The target is a YunC family protein from Candidatus Methanomethylicales: MIEISQIENLNAIGIKVSMPGAPPLILIRGTRGALFCGYLNTEVAERLGLAAAIVGGVKNFEEMLEKPVTYSTRKAIELGVKPGMSGRDALNLLI

The starting design is a 65-residue minibinder: MSKKKSKINKELLADLYEIIQLMIDELIEKTRKTVKDEEERKWREDYLKDVKEDFKEAFKEFMEE

Backbone model:
């Protein structure tokens, strides 16, 4: 099952792909970058020059906004996104 | 929704499509290499391939609205 939705009143799009027996593939994209679940390959993300922040262990968009960033790509760091931020604080820097 | 925001969102979604396809492809490859039970491996691969097609169709529908 795939869900594509607007995230709150933010200029951000959430995408969730259900994974039976596993955490969902989930992300929230702002205009300058995105929050990604732990499925994101960080080496690929750096090579593509993505402004990406990983928030792991999340089951839905609400958890992604509540839990802390565990990895921030170089491009996301340039926008002020740092490990330890809540997903919401990181997203606010990426919209 | 504003047409300005719709245009920007569609461009952002187009970039996401490629990234998500790559992530699913990597999950398929990891399934092939790491899931040892042949029956479980097959249904996980088939599920992920179906997800790729389902996402492609959901993406088209969203972009056209």
């Amino acid at each position: 099952m795939i869900e594509i939705s607007q995230i709150e009143n933010l200029n951000a799009i959430g995408i969730k792909v259900s994974m039976p027996g596993a955490p969902p593939l989930i992300l929230i994209r702002g205009t300058r970058g995105a929050l990604f679940c732990g499925y994101l390959n960080t080496e690929v993300a750096e090579r593509l020059g993505l402004a990406a922040a990983i928030v792991g262990g999340v089951k839905n968009f609400e958890e992604m906004l509540e839990k802390p960033v565990t990895y921030s790509t170089r491009k996301a760091i340039e926008l002020g996104v740092k490990p330890g931020m809540s997903g919401r604080d990181a997203l606010n820097l990426l919209i | 929704m504003s047409k300005k925001k719709s245009k920007i969102n569609k461009e952002l979604l187009a970039d996401l499509y490629e990234i998500i396809q790559l992530m699913i492809d990597e999950l398929i490859e990891k399934t092939r290499k790491t899931v040892k039970d042949e029956e479980e491996r097959k249904w996980r691969e088939d599920y992920l391939k179906d997800v790729k097609e389902d996402f492609k169709e959901a993406f088209k529908e969203f972009m056209e609205e």

The site is largely hydrophobic. Target strands supply I2, I4, I13, I15, V17, L25, L27 and F36, along with the charged R29, and loops add S18 to P20, T31, Y39 to N41 and L50. The binder lays two helices across this surface.

All the structures and changes in binding here come from prediction, not experiment. Replacements are always in the binder, and each variant is compared with the parent sequence, the best design up to that point.

What happens with E26D and L48R? The pair is predicted to be harmless. The shorter aspartate loses the hydrogen bond to target N41, while arginine, with its long aliphatic stem, still lies against target M19. That hydrogen bond appears dispensable.

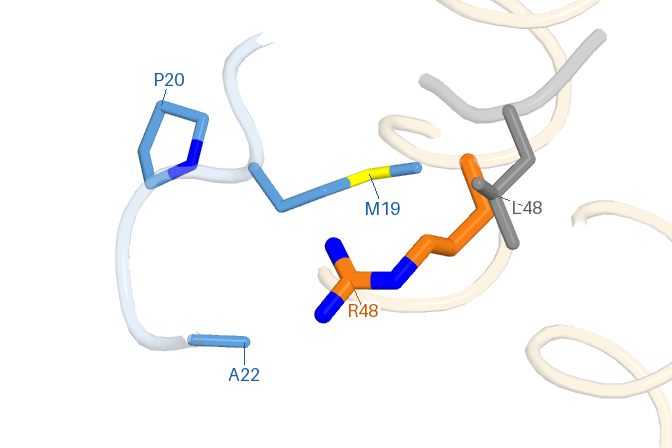
L48R near target M19, P20 and A22, with the old side chain gray, the new one orange and target residues blue. These views use one predicted model apiece and draw its polar contacts as dashes; some don't hold up in repeat predictions, and the text doesn't count them.

How do L16R and E26L fare? Predicted affinity decreases, and the binder has no reliable placement. Binder L16 normally rests on target L27 and R29, so arginine there could bring like charges together, although E26L may share the blame.

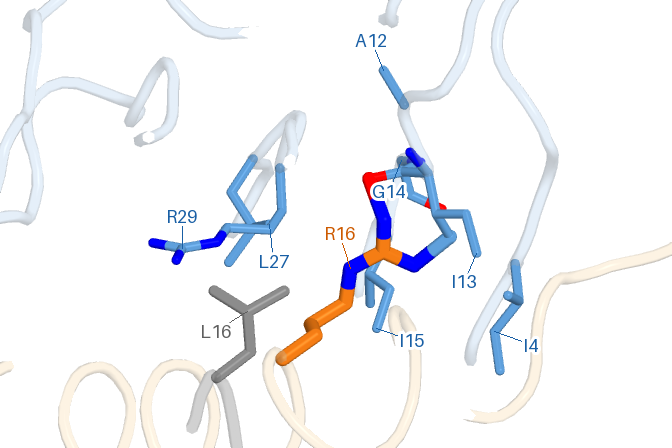
L16R among target I13, I15, L27 and R29.

What about L27E with L48N? The calculation disfavors them and yields no trustworthy pose. In the parent sequence, these leucines cover target Y39 and M19, respectively. Making both polar may remove too much hydrophobic contact at once.

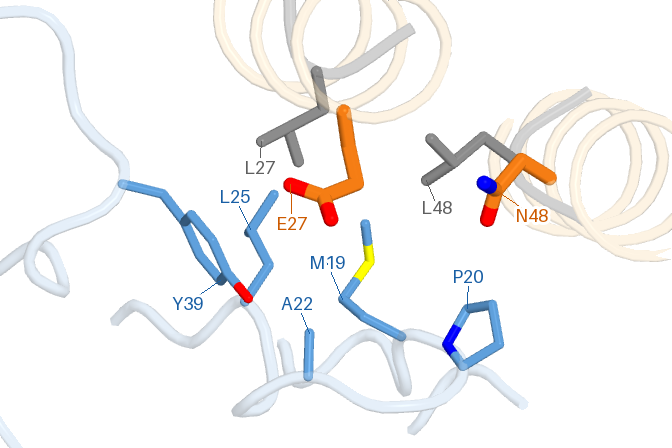
L27E and L48N near target M19, P20 and Y39.

What follows from V51W and F55R? They are predicted to be harmful, leaving the binding mode uncertain. The original side chains in the second helix meet target V17 and I2, respectively. Tryptophan could crowd the first spot, and arginine could put charge against hydrocarbon at the second.

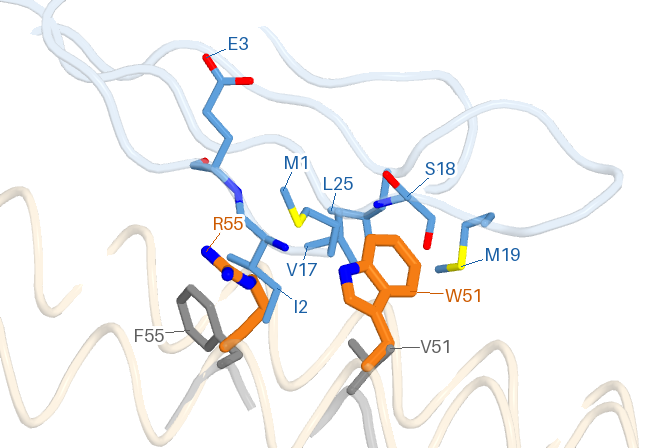
V51W and F55R laid onto the earlier pose, near target I2, V17 and M19.

Suppose the replacements are L22K and M23N? Predicted affinity decreases, with no dependable model of the complex. Binder L22 has no consistent target contact, whereas M23 nestles among target L25, F36, Y39 and L40. A short, polar asparagine in that hydrophobic pocket is the likelier problem.

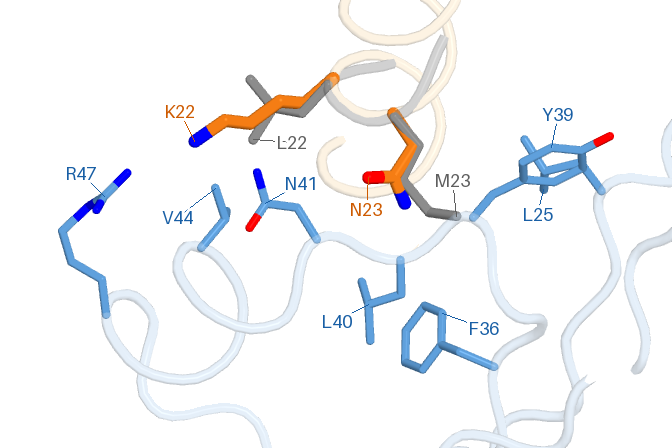
M23N and L22K laid onto the earlier pose, near target L25, F36, Y39 and L40.

What do I19F and F55V do? Predicted affinity hardly moves. Phenylalanine keeps target F36 and L50 and adds R29, while valine still reaches target I2. Gains and losses elsewhere may cancel, and both positions seem to accept another nonpolar side chain. The starting design remains the parent sequence.

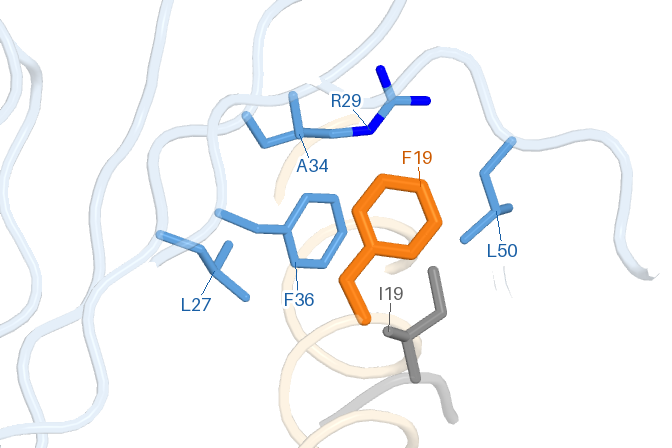
I19F beside target R29, F36 and L50.

How does the calculation treat N9S and I20V? It favors them. Serine gives up faint contacts, and valine only grazes target I15 and L27, which isoleucine pressed against. Meanwhile binder I8, L16 and F59 gain target G30, I15 and I4, respectively. Smaller side chains may let the binder settle differently. Both replacements enter the parent sequence.

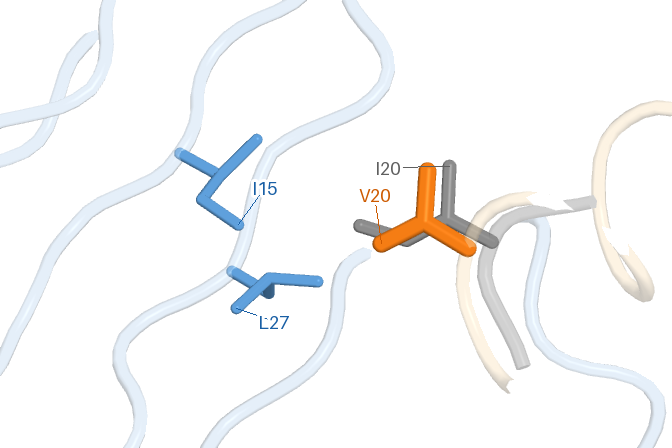
I20V facing target I15 and L27.

What comes of W43D and F62Q? This variant is predicted to be harmful. Position 43 has no regular target contact before or after, but glutamine abandons the ring's contacts with target I4 and I13, and binder F59 also loses target I4. Lost hydrophobic cover is a plausible cause, though W43D could affect the binder's own helix.

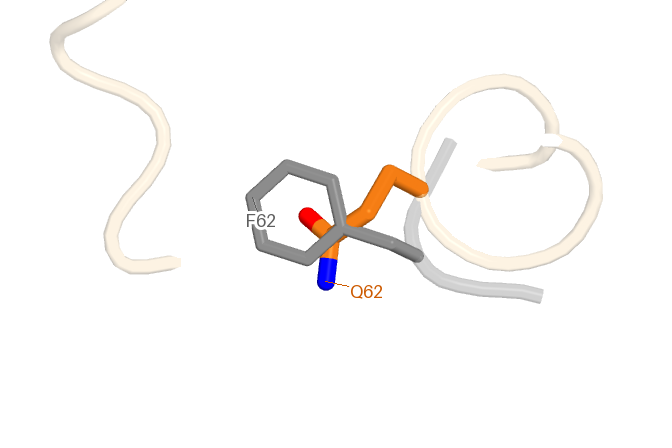
F62Q, with the old binder laid onto the new pose and no target residue close enough to draw.

And L12Q with D15E? Predicted affinity increases greatly. Where leucine simply leaned on target T31, glutamine forms a hydrogen bond to its backbone. The longer glutamate just reaches target R29 and L50, and binder I8 gains target R29. Polar groups seem to suit this edge, though the credit cannot be divided. Both are carried forward.

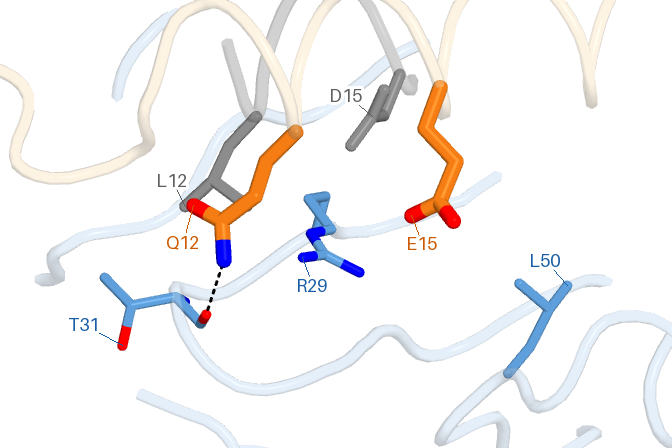
L12Q and D15E near target R29, T31 and L50.

What is the effect of L13Y and I19Y? The calculation strongly disfavors them. Tyrosine 13 makes fuller contact with target I13, but tyrosine 19 trades target F36 for target L48, and binder M23 loses target L40. Since an earlier variant tolerates phenylalanine at 19, the added hydroxyl may be the trouble, or L13Y may be.

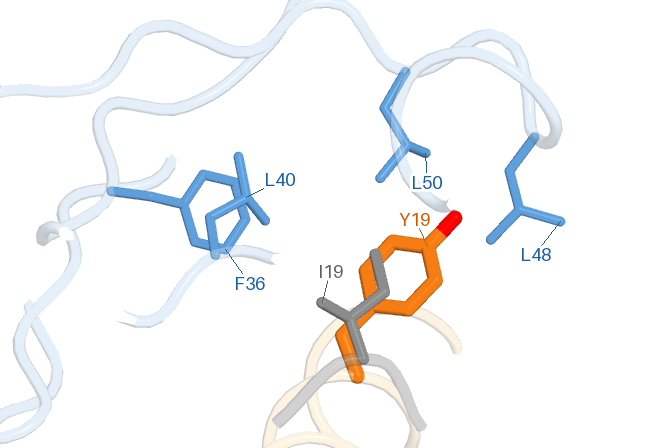
I19Y among target F36, L40, L48 and L50.

How about K7Y and L27E? They are predicted to be harmless. Position 7 still only brushes target N11 and T31, and glutamate keeps target Y39 while adding M19. Binder position 27 can evidently carry a charge here, so the earlier loss with L27E may reflect L48N, the combination or the different parent sequence.

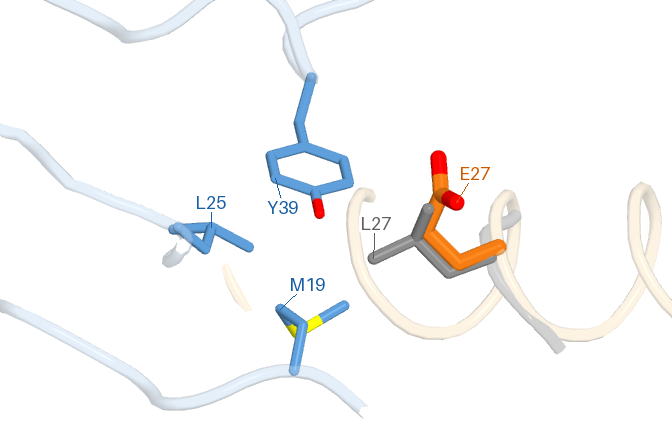
L27E near target M19, L25 and Y39.

What do L13A and Y47R bring? Predicted affinity decreases sharply. Binder Y47 spreads over target M1, M19 and P20 and hydrogen-bonds to the backbone of target S18, whereas arginine retains only P20. Alanine loses a light touch on target I13, and binder I8 sheds several contacts, so both ends of the interface may suffer.

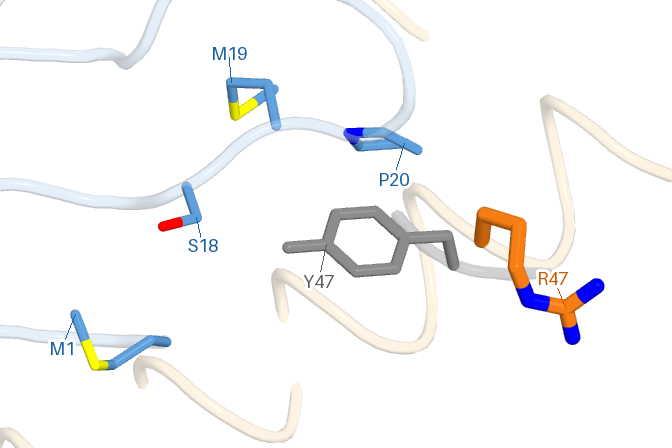
Y47R by target M1, S18, M19 and P20.

Where do L13V and E26D lead? They are disfavored by the calculation. Valine skims target I13 much as leucine does, and aspartate loses only marginal contacts with target N41 and V44. These contacts explain little. E26D is tolerated in an earlier variant, so suspicion falls on valine, which is less comfortable in helices than leucine.

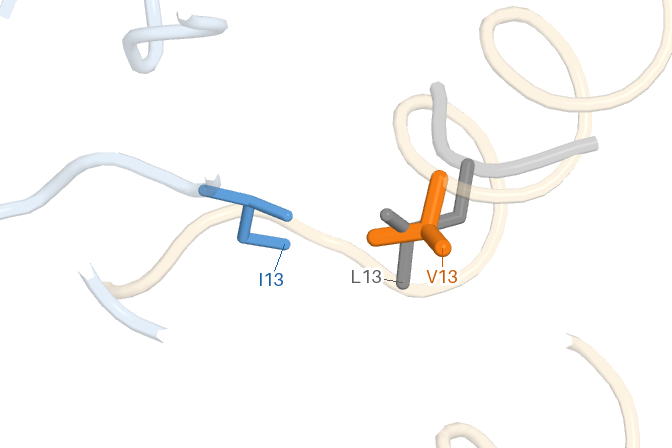
L13V beside target I13.

What happens with M23L and F59L? The pair is predicted to be very harmful. Leucine 23 holds target L25, F36 and L40 but misses Y39, while leucine 59 still meets target I4. Methionine's reach and flexibility may matter in its pocket, although the lost ring at 59 could contribute too.

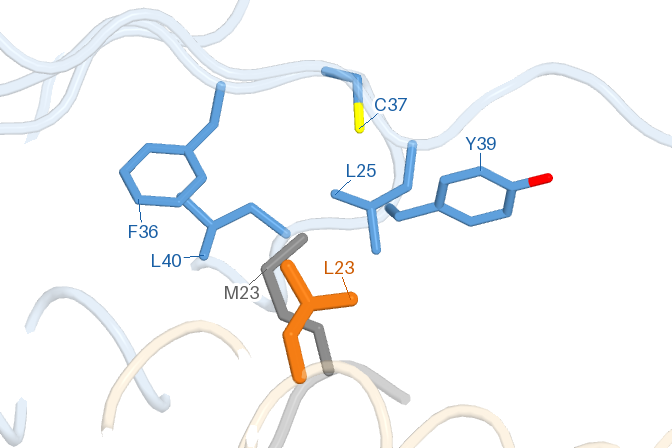
M23L among target L25, F36, Y39 and L40.

How do Q12Y and F59M compare with the parent sequence? Predicted affinity decreases substantially. Tyrosine lies against target R29, T31 and G33 but forfeits the backbone hydrogen bond, and methionine only weakly reaches target I4 and I15. Binder I8 also loses target A12 and R29. The added bulk at 12 apparently cannot offset these losses.

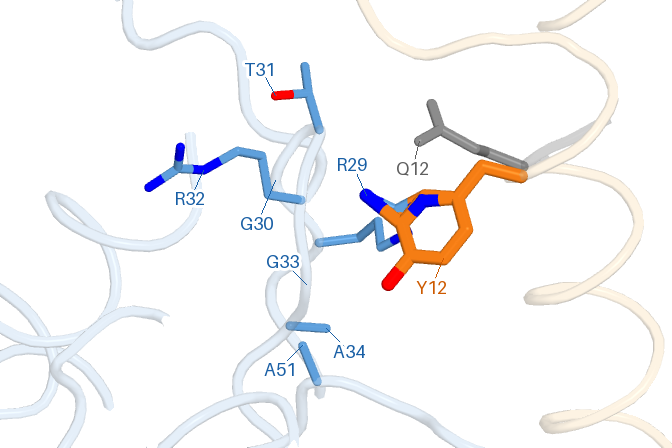
Q12Y near target R29, T31 and G33.

What of K5N and F55M? The calculation sees little difference. Position 5 stays at the fringe of target N11, and methionine keeps target I2 while letting go of I4 and I15. Binder E26 regains its hydrogen bond to target N41. As with valine, a nonpolar substitute seems adequate at 55.

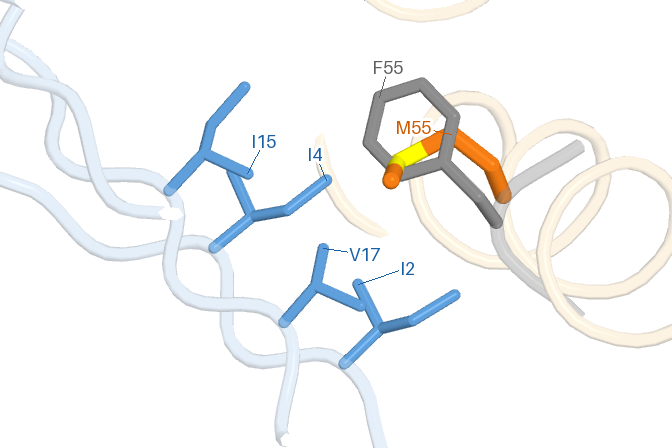
F55M by target I2, I4 and I15.

What results from K7G and F62W? They are predicted to be helpful. Tryptophan covers the same target I4 and I13 with a broader ring. Glycine remains peripheral, but may free the loop, since binder S6 now meets target Q6 and N11. Either could be responsible, and both join the parent sequence.

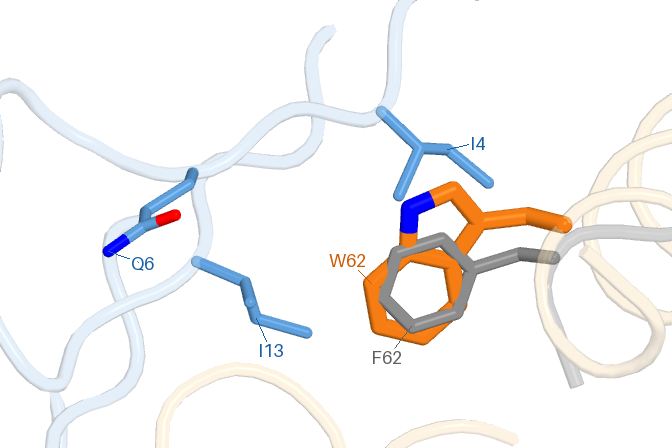
F62W near target I4, Q6 and I13.

How do I8L and I19S turn out? The calculation disfavors them heavily. Leucine keeps target I13 and T31 but drops R29 and G30. Serine retains target F36 but loses L50, and binder L16 loses target L27. A new salt bridge from binder E15 to target R29 is apparently insufficient compensation.

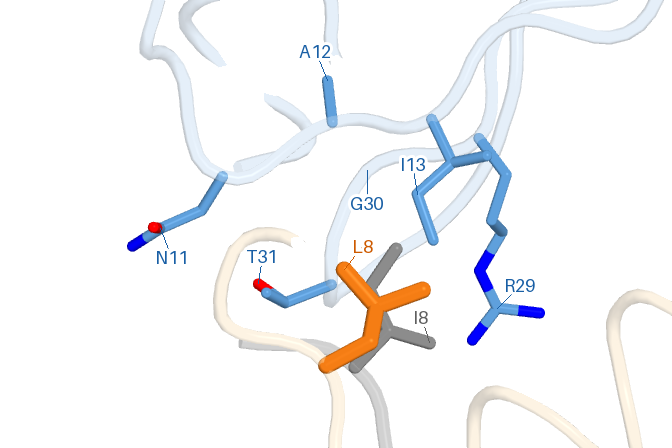
I8L among target I13, R29, G30 and T31.

And if I8L comes with A58K? This pair is predicted to be harmless. Leucine contacts target R29 and T31, lysine meets target I2 as alanine does, and the same salt bridge appears. With I8L tolerated here, the small, polar serine at 19 probably accounts for the previous large loss.

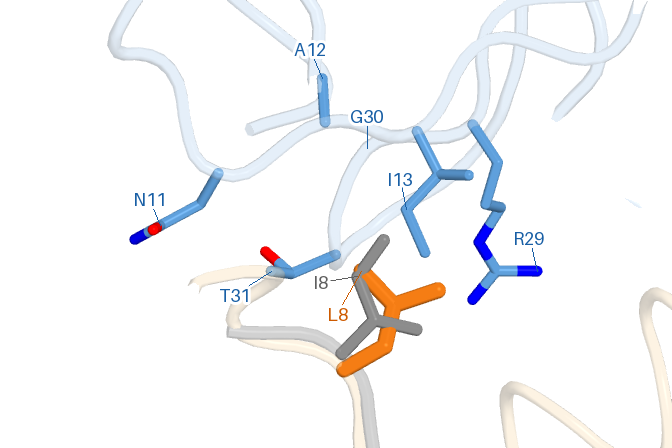
I8L near target R29, G30 and T31.

The best design overall carries K7G, N9S, L12Q, D15E, I20V and F62W. Its modelled interface is confident, and the calculation greatly favors it over the start. Its sequence is: MSKKKSGISKEQLAELYEIVQLMIDELIEKTRKTVKDEEERKWREDYLKDVKEDFKEAFKEWMEE

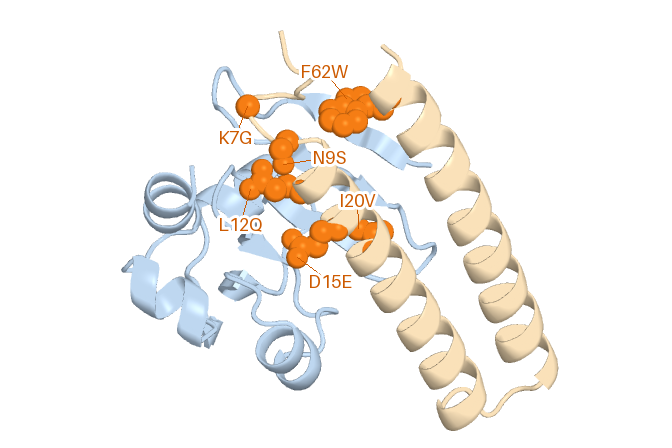
The final complex, with the target pale blue, the binder pale orange and side chains that differ from the start as orange spheres.

Because the replacements come in pairs, preferences at single positions are inferences. The predictions favor a hydrophobic core on the binder's first helix: leucine at 16 over target I15 and L27, isoleucine or phenylalanine at 19 against target F36 and L50, and methionine at 23 reaching target Y39. At the edge by target R29 and T31, they favor an aliphatic residue at binder position 8, and glutamine at 12 together with glutamate at 15.

On the second helix, they favor Y47 against the target's S18 to P20 loop, a modest nonpolar residue at 51, a nonpolar one at 55, and aromatic rings at 59 and 62 over target I4. Binder positions 27, 48 and 58 can accept a long charged side chain. The predictions argue against polar or charged groups at 16, 19, 23 and 62, and against giving up the backbone hydrogen bond at 12. They also counsel keeping binder L13, since every variant that replaces it is disfavored despite its slight contact with the target.